Designing a minibinder against a NIPSNAP domain-containing protein

The starting design is an 80-residue minibinder that sets a helix and a strand against its target, a NIPSNAP domain-containing protein from Chloroflexota. All structures and outcomes here are computed rather than measured, so every statement about binding is a prediction.

Target sequence: MAIVERRIFYGKVGKRHLLIAQMRELDGLFQQFRIPFKTRLMSDFNSGSTDRIIFETEYDNPGDLEAAEAGGFSNPEAEQTFSQWSAKLNDLILYAEVNHWQNQD

Starting design: DDDDEALLARFLPFFRPFFRGGDFNVVIVVDDDDPDDESNVTIYVAPPDLSPEELLEIVRARFRGDPNYRFYLFTVRRRR

The predicted pose of the binder on its target:
Amino acid sequence: MAIVERRIFYGKVGKRHLLIAQMRELDGLFQQFRIPFKTRLMSDFNSGSTDRIIFETEYDNPGDLEAAEAGGFSNPEAEQTFSQWSAKLNDLILYAEVNHWQNQD
Amino acid sequence: DDDDEALLARFLPFFRPFFRGGDFNVVIVVDDDDPDDESNVTIYVAPPDLSPEELLEIVRARFRGDPNYRFYLFTVRRRR
């Protein structure tokens, strides 16, 4: 059964569009470094808060996460690139919540 | 604390890709209702401008009134 990692980013005031763009950039980086996550990007709708962004990654089993760490993420260029990406994320969020779901379909 | 470090190491791969290469603060929340169900874990990660104590305060407020949750606080630093 597929594993879904749900990340809820609590954005700083006025940073919503930058945070959305930041997450779209991450999709491009996953492709560049051949990281085979299925992704979903969602924003708050009708919740009284407009500064939360959900970014989900989905993979078929726990071994796929381990393979990504041993493969694409282990590349020294990837380490530098994701570090630079993460530094930009730091300017956009207060904190993130991470939880895991298993698809029951 | 060796038990605390094991907990962090177990869940670090689930958030490291988003917080790679820098310092960050982590709160891991464990639901004590089912001690055998390790899927009852929620992780909160913050950049350094939110102090560990500030992050913990935010997280504890989200779980206020439920004594079944345990909170583990970590500071993660990039090793050079």
């Amino acid at each position: 059964m597929a594993i879904v990692e749900r990340r809820i980013f609590y954005g700083k005031v006025g940073k919503r569009h930058l945070l959305i763009a930041q997450m779209r950039e991450l999709d491009g980086l996953f492709q560049q470094f051949r990281i085979p996550f299925k992704t979903r990007l969602m924003s708050d709708f009708n919740s009284g808060s407009t500064d939360r962004i959900i970014f989900e990654t989905e993979y078929d089993n726990p071994g796929d996460l381990e393979a990504a760490e041993a493969g694409g993420f282990s590349n020294p260029e990837a380490e530098q690139t994701f570090s630079q990406w993460s530094a930009k994320l730091n300017d956009l969020i207060l904190y993130a919540e991470v939880n895991h779901w298993q698809n029951q379909d | 604390d060796d038990d605390d470090e094991a907990l962090l190491a177990r869940f670090l791969p689930f958030f490291r890709p988003f917080f790679r290469g820098g310092d960050f603060n982590v709160v891991i929340v464990v639901d004590d209702d089912d001690p055998d169900d390790e899927s009852n874990v929620t992780i909160y990660v913050a950049p350094p401008d939110l102090s560990p104590e500030e992050l913990l305060e935010i997280v504890r407020a989200r779980f206020r009134g439920d004594p079944n949750y345990r909170f583990y606080l970590f500071t993660v630093r990039r090793r050079r």

The binder's first helix and the following loop present Phe14, Pro17, Phe18, Phe19 and Arg20 to the target's helices and sheet. Its second strand pairs with a target strand, through backbone hydrogen bonds from Ile43 to the target's Val98 and from Val45 to its Ala96. Nearby, the binder's Tyr44, Ala46, Leu50, Leu55 and Ile58 gather around the target's Tyr95.

Each round swaps binder residues in the template, meaning the best design so far, and is judged against it.

Round 1. Consider Phe14Tyr, Gly22Gln and Ile43Leu together. Phe14 lies against the target's Glu5, Leu65 and His100 and hydrogen-bonds to the backbone of its Arg7. Gly22 has no lasting contact, and Ile43 contributes strand pairing. Relative to the starting design, predicted affinity is raised. Tyr14 keeps the old contacts, while Gln22 reaches the target's Ser86 and Ala87 and hydrogen-bonds to Asn90 and the Ser83 backbone. Leu43 stays paired and adds side-chain contact with the target's Val98 and His100. The wider interface plausibly helps, though no single swap can be credited. All three enter the template.

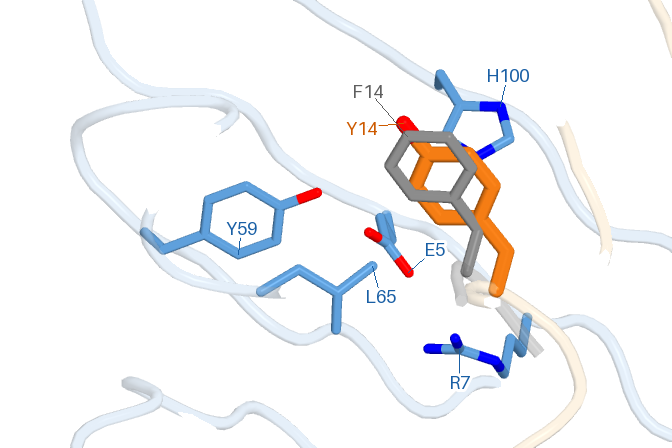
Phe14Tyr beside the target's Glu5, Arg7, Tyr59, Leu65 and His100, with the old side chain gray, the new one orange and target residues blue. Throughout, dashed lines are the polar contacts of just the one model drawn; the description keeps to bonds found in a majority of the models.

Round 2. Val45Leu alters a strand residue that both pairs with and rests against the target's Ala96. Swap it in and the binder ends up weaker in the prediction. Leu45 keeps the backbone bond, but its side chain meets the target's Val98 instead. Valine, branched close to the backbone, favors strands and may fit this spot better. It stays.

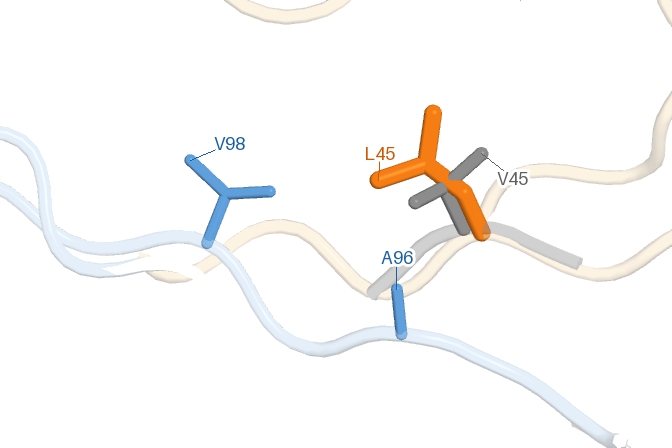
Val45Leu with the target's Ala96 and Val98.

Round 3. Arg16Glu reverses the charge of a first-helix residue that only grazes the target's Glu69. The variant's modelled grip on the target loosens. Glu16 finds no regular partner, and placing one carboxylate near another is probably unfavorable. Charge can act over a distance, even with little direct contact. The template keeps Arg16.

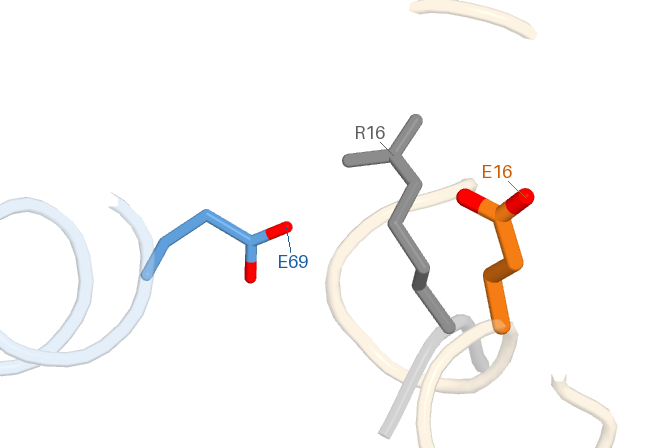
Arg16Glu with the target's Glu69.

Round 4. Leu50Ala shortens a loop residue that leans on the target's Tyr95. The variant's computed affinity, compared with the template's, is lower. Ala50 no longer reaches the target, which suggests that nonpolar cover for the tyrosine ring is worth having. Leu50 remains.

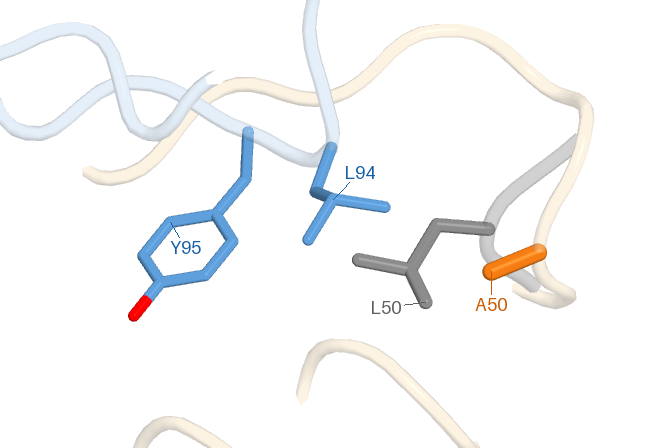
Leu50Ala with the target's Leu94 and Tyr95.

Round 5. Consider Glu38Leu, Leu50Met and Tyr72His. Of the old residues, only Leu50 consistently touches the target, at Tyr95; Glu38 is in a loop and Tyr72 in the third strand. Predicted affinity is neither appreciably raised nor lowered. Met50 contacts the target's Leu94 and Tyr95, Leu38 meets its His100, and His72 stays out of the interface. Methionine may preserve the cover that alanine loses, though combined swaps can mask one another. None is kept.

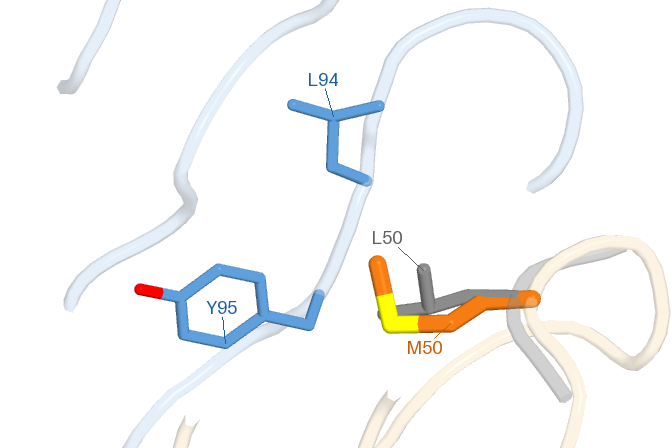
Leu50Met with the target's Leu94 and Tyr95.

Round 6. Tyr44Lys replaces a ring on the pairing strand that lies against the target's Tyr95 and Glu97. With this swap, the binder is predicted to end up far weaker. Lys44 forms a salt bridge with Glu97 but leaves Tyr95, and the binder's Arg62 also loses its hydrogen bond to that tyrosine. An ion pair apparently cannot repay the loss of a broad aromatic face here. Tyr44 stays.

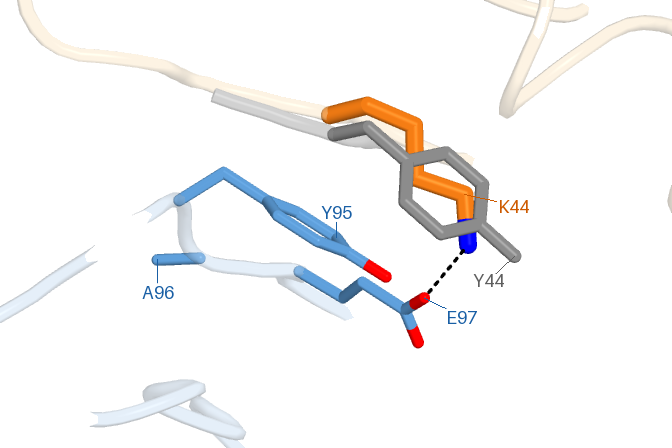
Tyr44Lys with the target's Tyr95, Ala96 and Glu97.

Round 7. Phe18Gln changes a first-helix residue that sits in a pocket formed by the target's Arg7, Phe9, Leu26, Phe55 and Trp85, and hydrogen-bonds to the backbone of its Ser86. The predicted grip loosens greatly. Gln18 retains the backbone bond, touches Arg7 and Phe9, and gains a hydrogen bond to Arg7, but loses Leu26, Phe55 and Trp85. A polar amide probably makes a poor filling for this largely oily pocket. The swap is dropped.

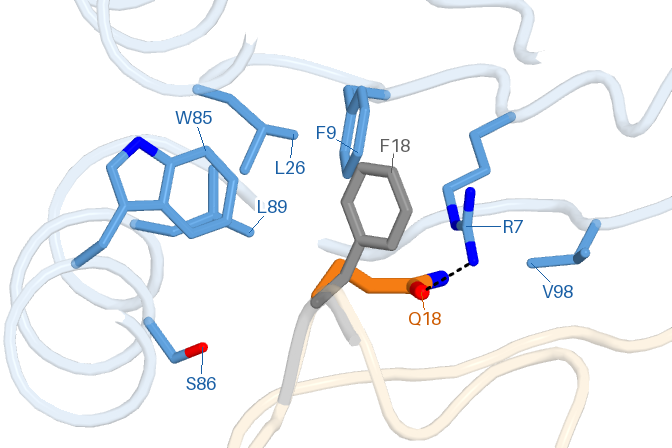
Phe18Gln among the target's Arg7, Phe9, Leu26, Trp85, Ser86, Leu89 and Val98.

Round 8. Phe18Val puts a smaller, nonpolar side chain in place of the same pocket-filling ring. Computed affinity is lower than the template's. Val18 touches the target's Arg7, Phe9 and Trp85 but falls short of Leu26 and Phe55. The penalty is milder than with glutamine, suggesting that the pocket rewards both nonpolar character and size. Phe18 is retained.

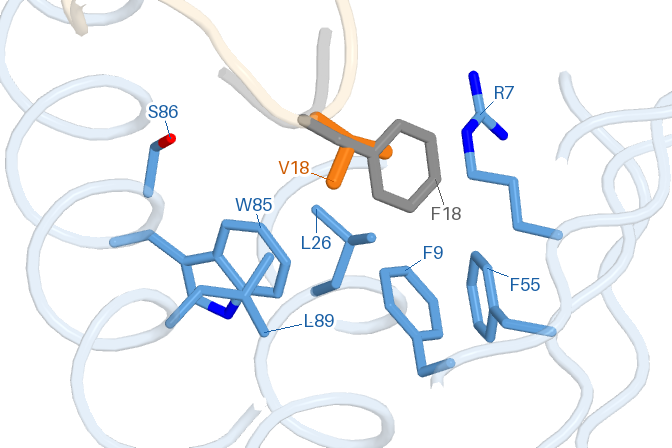
Phe18Val among the target's Arg7, Phe9, Leu26, Phe55, Trp85, Ser86 and Leu89.

Round 9. Consider Phe15Glu, at a first-helix position where the ring just brushes the target's Val98. Relative to the template, predicted affinity is raised. Glu15 forms a salt bridge with the target's Arg7, so an underused ring seems to give way to a well-placed charge. Other contacts shift too: the binder's Phe11, Tyr14 and Thr42 gain the target's His100, Tyr59 and Asn99 respectively, while Phe19 and Leu43 lose side-chain contact with its Ile93 and Val98. Glu15 joins the template.

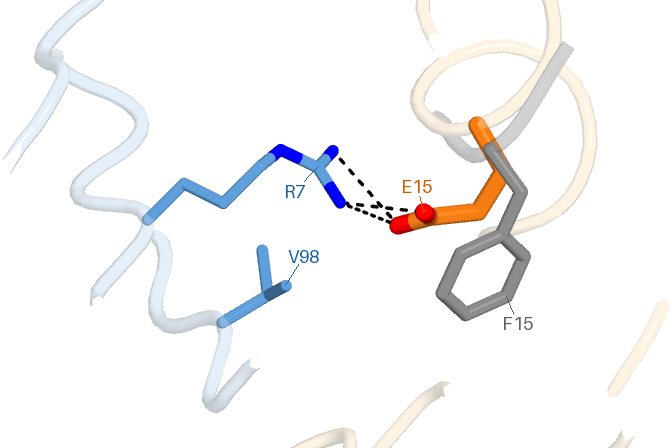
Phe15Glu with the target's Arg7 and Val98.

Round 10. Arg20Ala, Glu38Leu and Tyr44His come together. Arg20 forms salt bridges with the target's Glu69 and Glu79 and lies along its Phe73 and Phe82. Glu38 has no regular partner, and Tyr44 rests on the target's Tyr95 and Glu97. Swap in all three and the binder ends up weaker, as modelled. Ala20 gives up the salt bridges and Phe73, lying by the target's Phe82 and Ser83, while the binder's Arg16 takes over pairing with Glu69. Leu38 touches the target's His100, and His44 keeps the tyrosine's neighbors. This round cannot apportion the loss, and the template is unchanged.

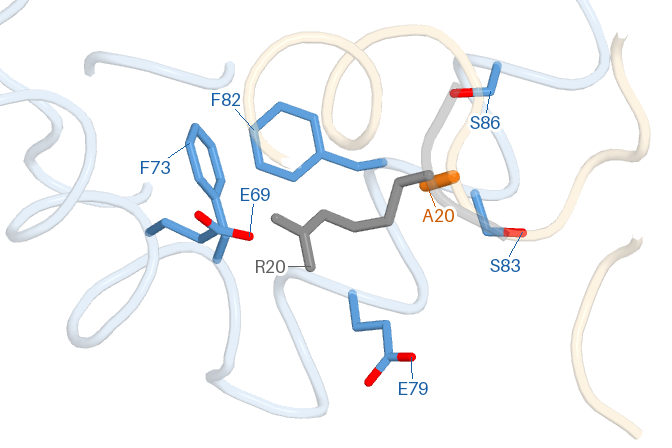
Arg20Ala with the target's Glu69, Phe73, Glu79, Phe82, Ser83 and Ser86.

Round 11. Glu38Leu now comes alone, at a loop position with no lasting hold on the target. The predicted grip neither tightens nor loosens noticeably. This time Leu38 makes no consistent contact either, so its earlier meetings with the target's His100 look incidental. Glu38 stays.

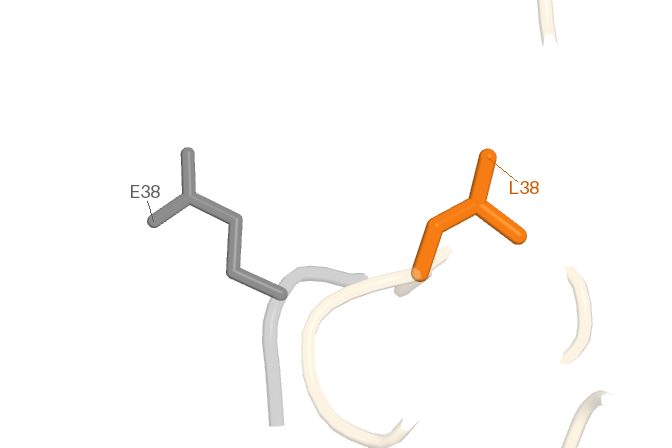
Glu38Leu, with the old binder laid onto the new pose and no target residue near enough to draw.

Round 12. Arg20Trp replaces the loop arginine that bridges to the target's Glu69 and Glu79 and lies along its Phe73 and Phe82. The variant's computed affinity is about the same as the template's. Trp20 loses the salt bridges but spreads over the target's Phe73, Ala78, Glu79 and Phe82, and the binder's Pro17 and Phe19 gain backbone hydrogen bonds to the target's Ser86. These gains may offset the lost charge pairing. The template keeps Arg20.

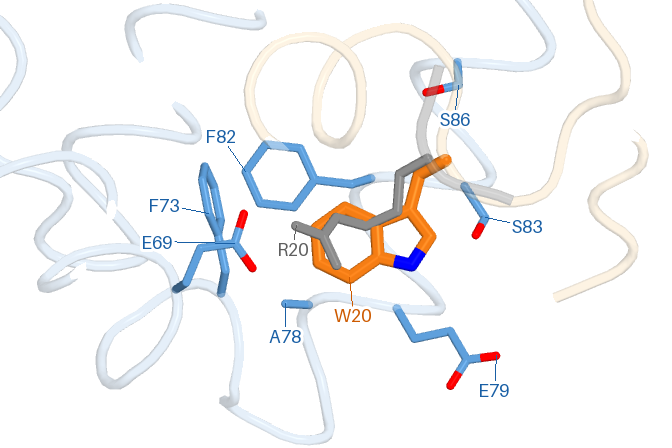
Arg20Trp with the target's Glu69, Phe73, Ala78, Glu79, Phe82, Ser83 and Ser86.

Round 13. Consider Glu15Leu, at the residue that forms a salt bridge with the target's Arg7. Relative to the template, predicted affinity is lowered. Leu15 merely skims the target's Val98, as phenylalanine did, and several neighboring contacts revert to their earlier pattern. Both nonpolar residues fare worse than glutamate, which supports the inference that charge pairing is what helps here. Glu15 remains.

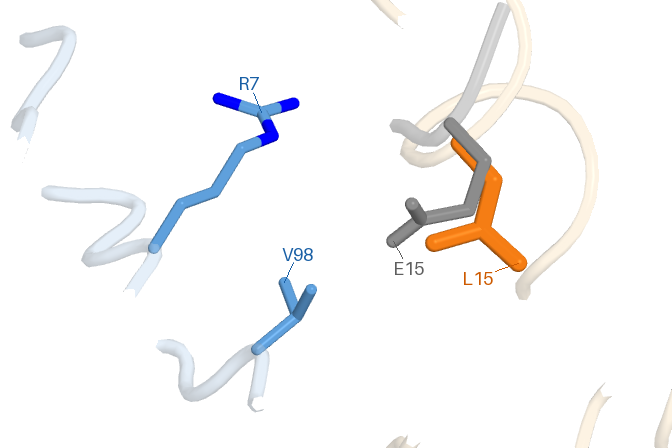
Glu15Leu with the target's Arg7 and Val98.

Round 14. Ser39Leu changes a loop residue with no regular contact across the interface. Swap it in and the binder is expected to bind much like the template. Leu39 also stays clear of the target, so its nonpolar surface presumably has nothing to cover. Ser39 is kept.

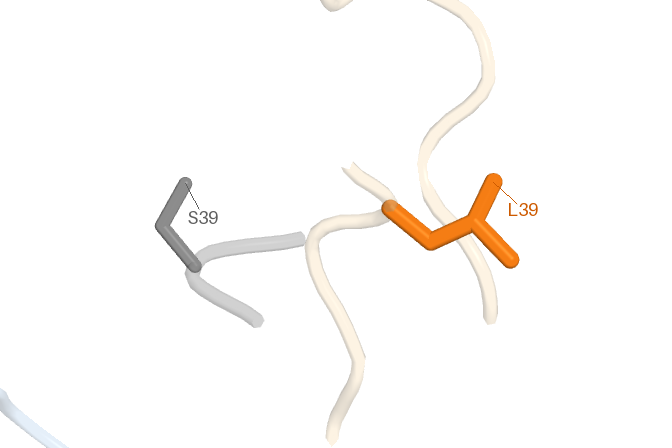
Ser39Leu, with the old binder overlaid on the new pose and no target residue close enough to show.

Round 15. Tyr44His now comes alone, replacing the ring that rests on the target's Tyr95 and Glu97. The modelled grip loosens. His44 touches the same residues, so the contacts do not explain the drop; a smaller, more polar ring may simply cover them less well. This swap could account for the loss in round 10, leaving the cost of Arg20Ala unsettled. Tyr44 stays.

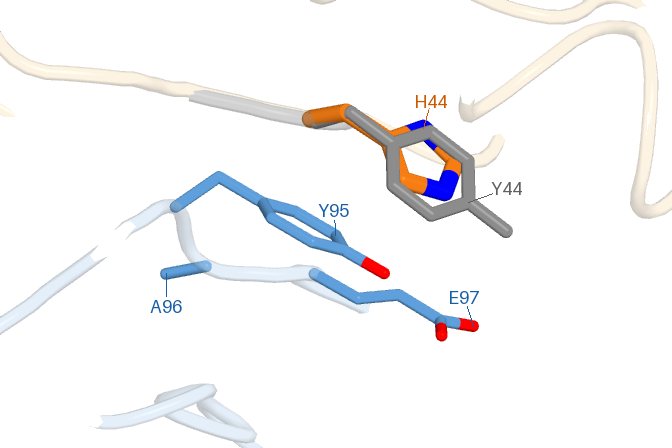
Tyr44His with the target's Tyr95, Ala96 and Glu97.

Round 16. Phe19Tyr adds a hydroxyl to a loop residue that, in the present template, only lightly touches the target's Arg7, Ser86, Leu89, Asn90 and Ile93. Predicted affinity is about the same as the template's. Tyr19 settles against Leu89, but its hydroxyl gains no hydrogen bond to the target, which may be why little changes. The swap is not carried forward.

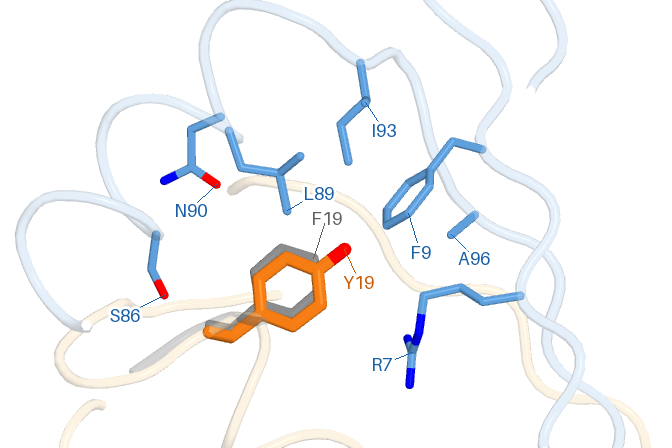
Phe19Tyr with the target's Arg7, Phe9, Ser86, Leu89, Asn90, Ile93 and Ala96.

The best design overall is the template from round 9, carrying Phe14Tyr, Phe15Glu, Gly22Gln and Ile43Leu. It is predicted to bind far better than the starting design, and its interface is modelled with confidence.

Final design: DDDDEALLARFLPYERPFFRGQDFNVVIVVDDDDPDDESNVTLYVAPPDLSPEELLEIVRARFRGDPNYRFYLFTVRRRR

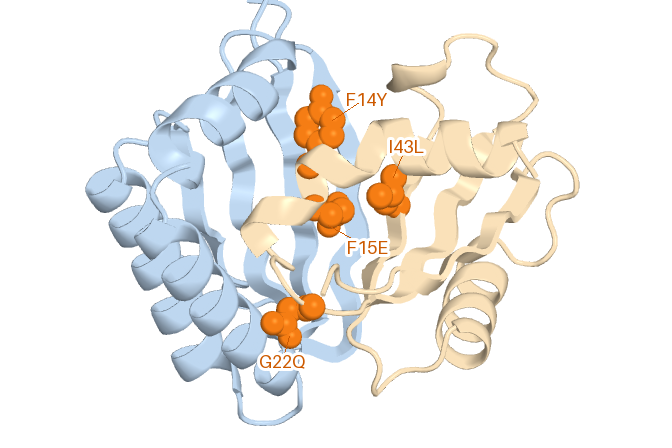
The whole final complex, with the target pale blue, the binder pale orange and the side chains that differ from the start as orange spheres.

Against this target, the predictions favor a binder with two aromatic anchors: Phe18 in the pocket lined by the target's Phe9, Leu26, Phe55 and Trp85, and Tyr44 against its Tyr95 and Glu97. They favor strand pairing with the target's Ala96 and Val98, with valine at binder position 45, and a sizeable nonpolar side chain at 50 to cover the target's Tyr95. Glutamate at binder position 15 suits the target's Arg7, while position 20 accepts either arginine or tryptophan. Tyr14, Gln22 and Leu43 are favored as a set, with their separate contributions unknown.

The predictions argue against smaller or more polar replacements for either anchor, even ones that bring a new hydrogen bond or salt bridge. They also disfavor nonpolar residues at binder position 15, glutamate at 16 near the target's Glu69, leucine at 45 and alanine at 50. Leucine at loop positions 38 or 39 brings no predicted benefit.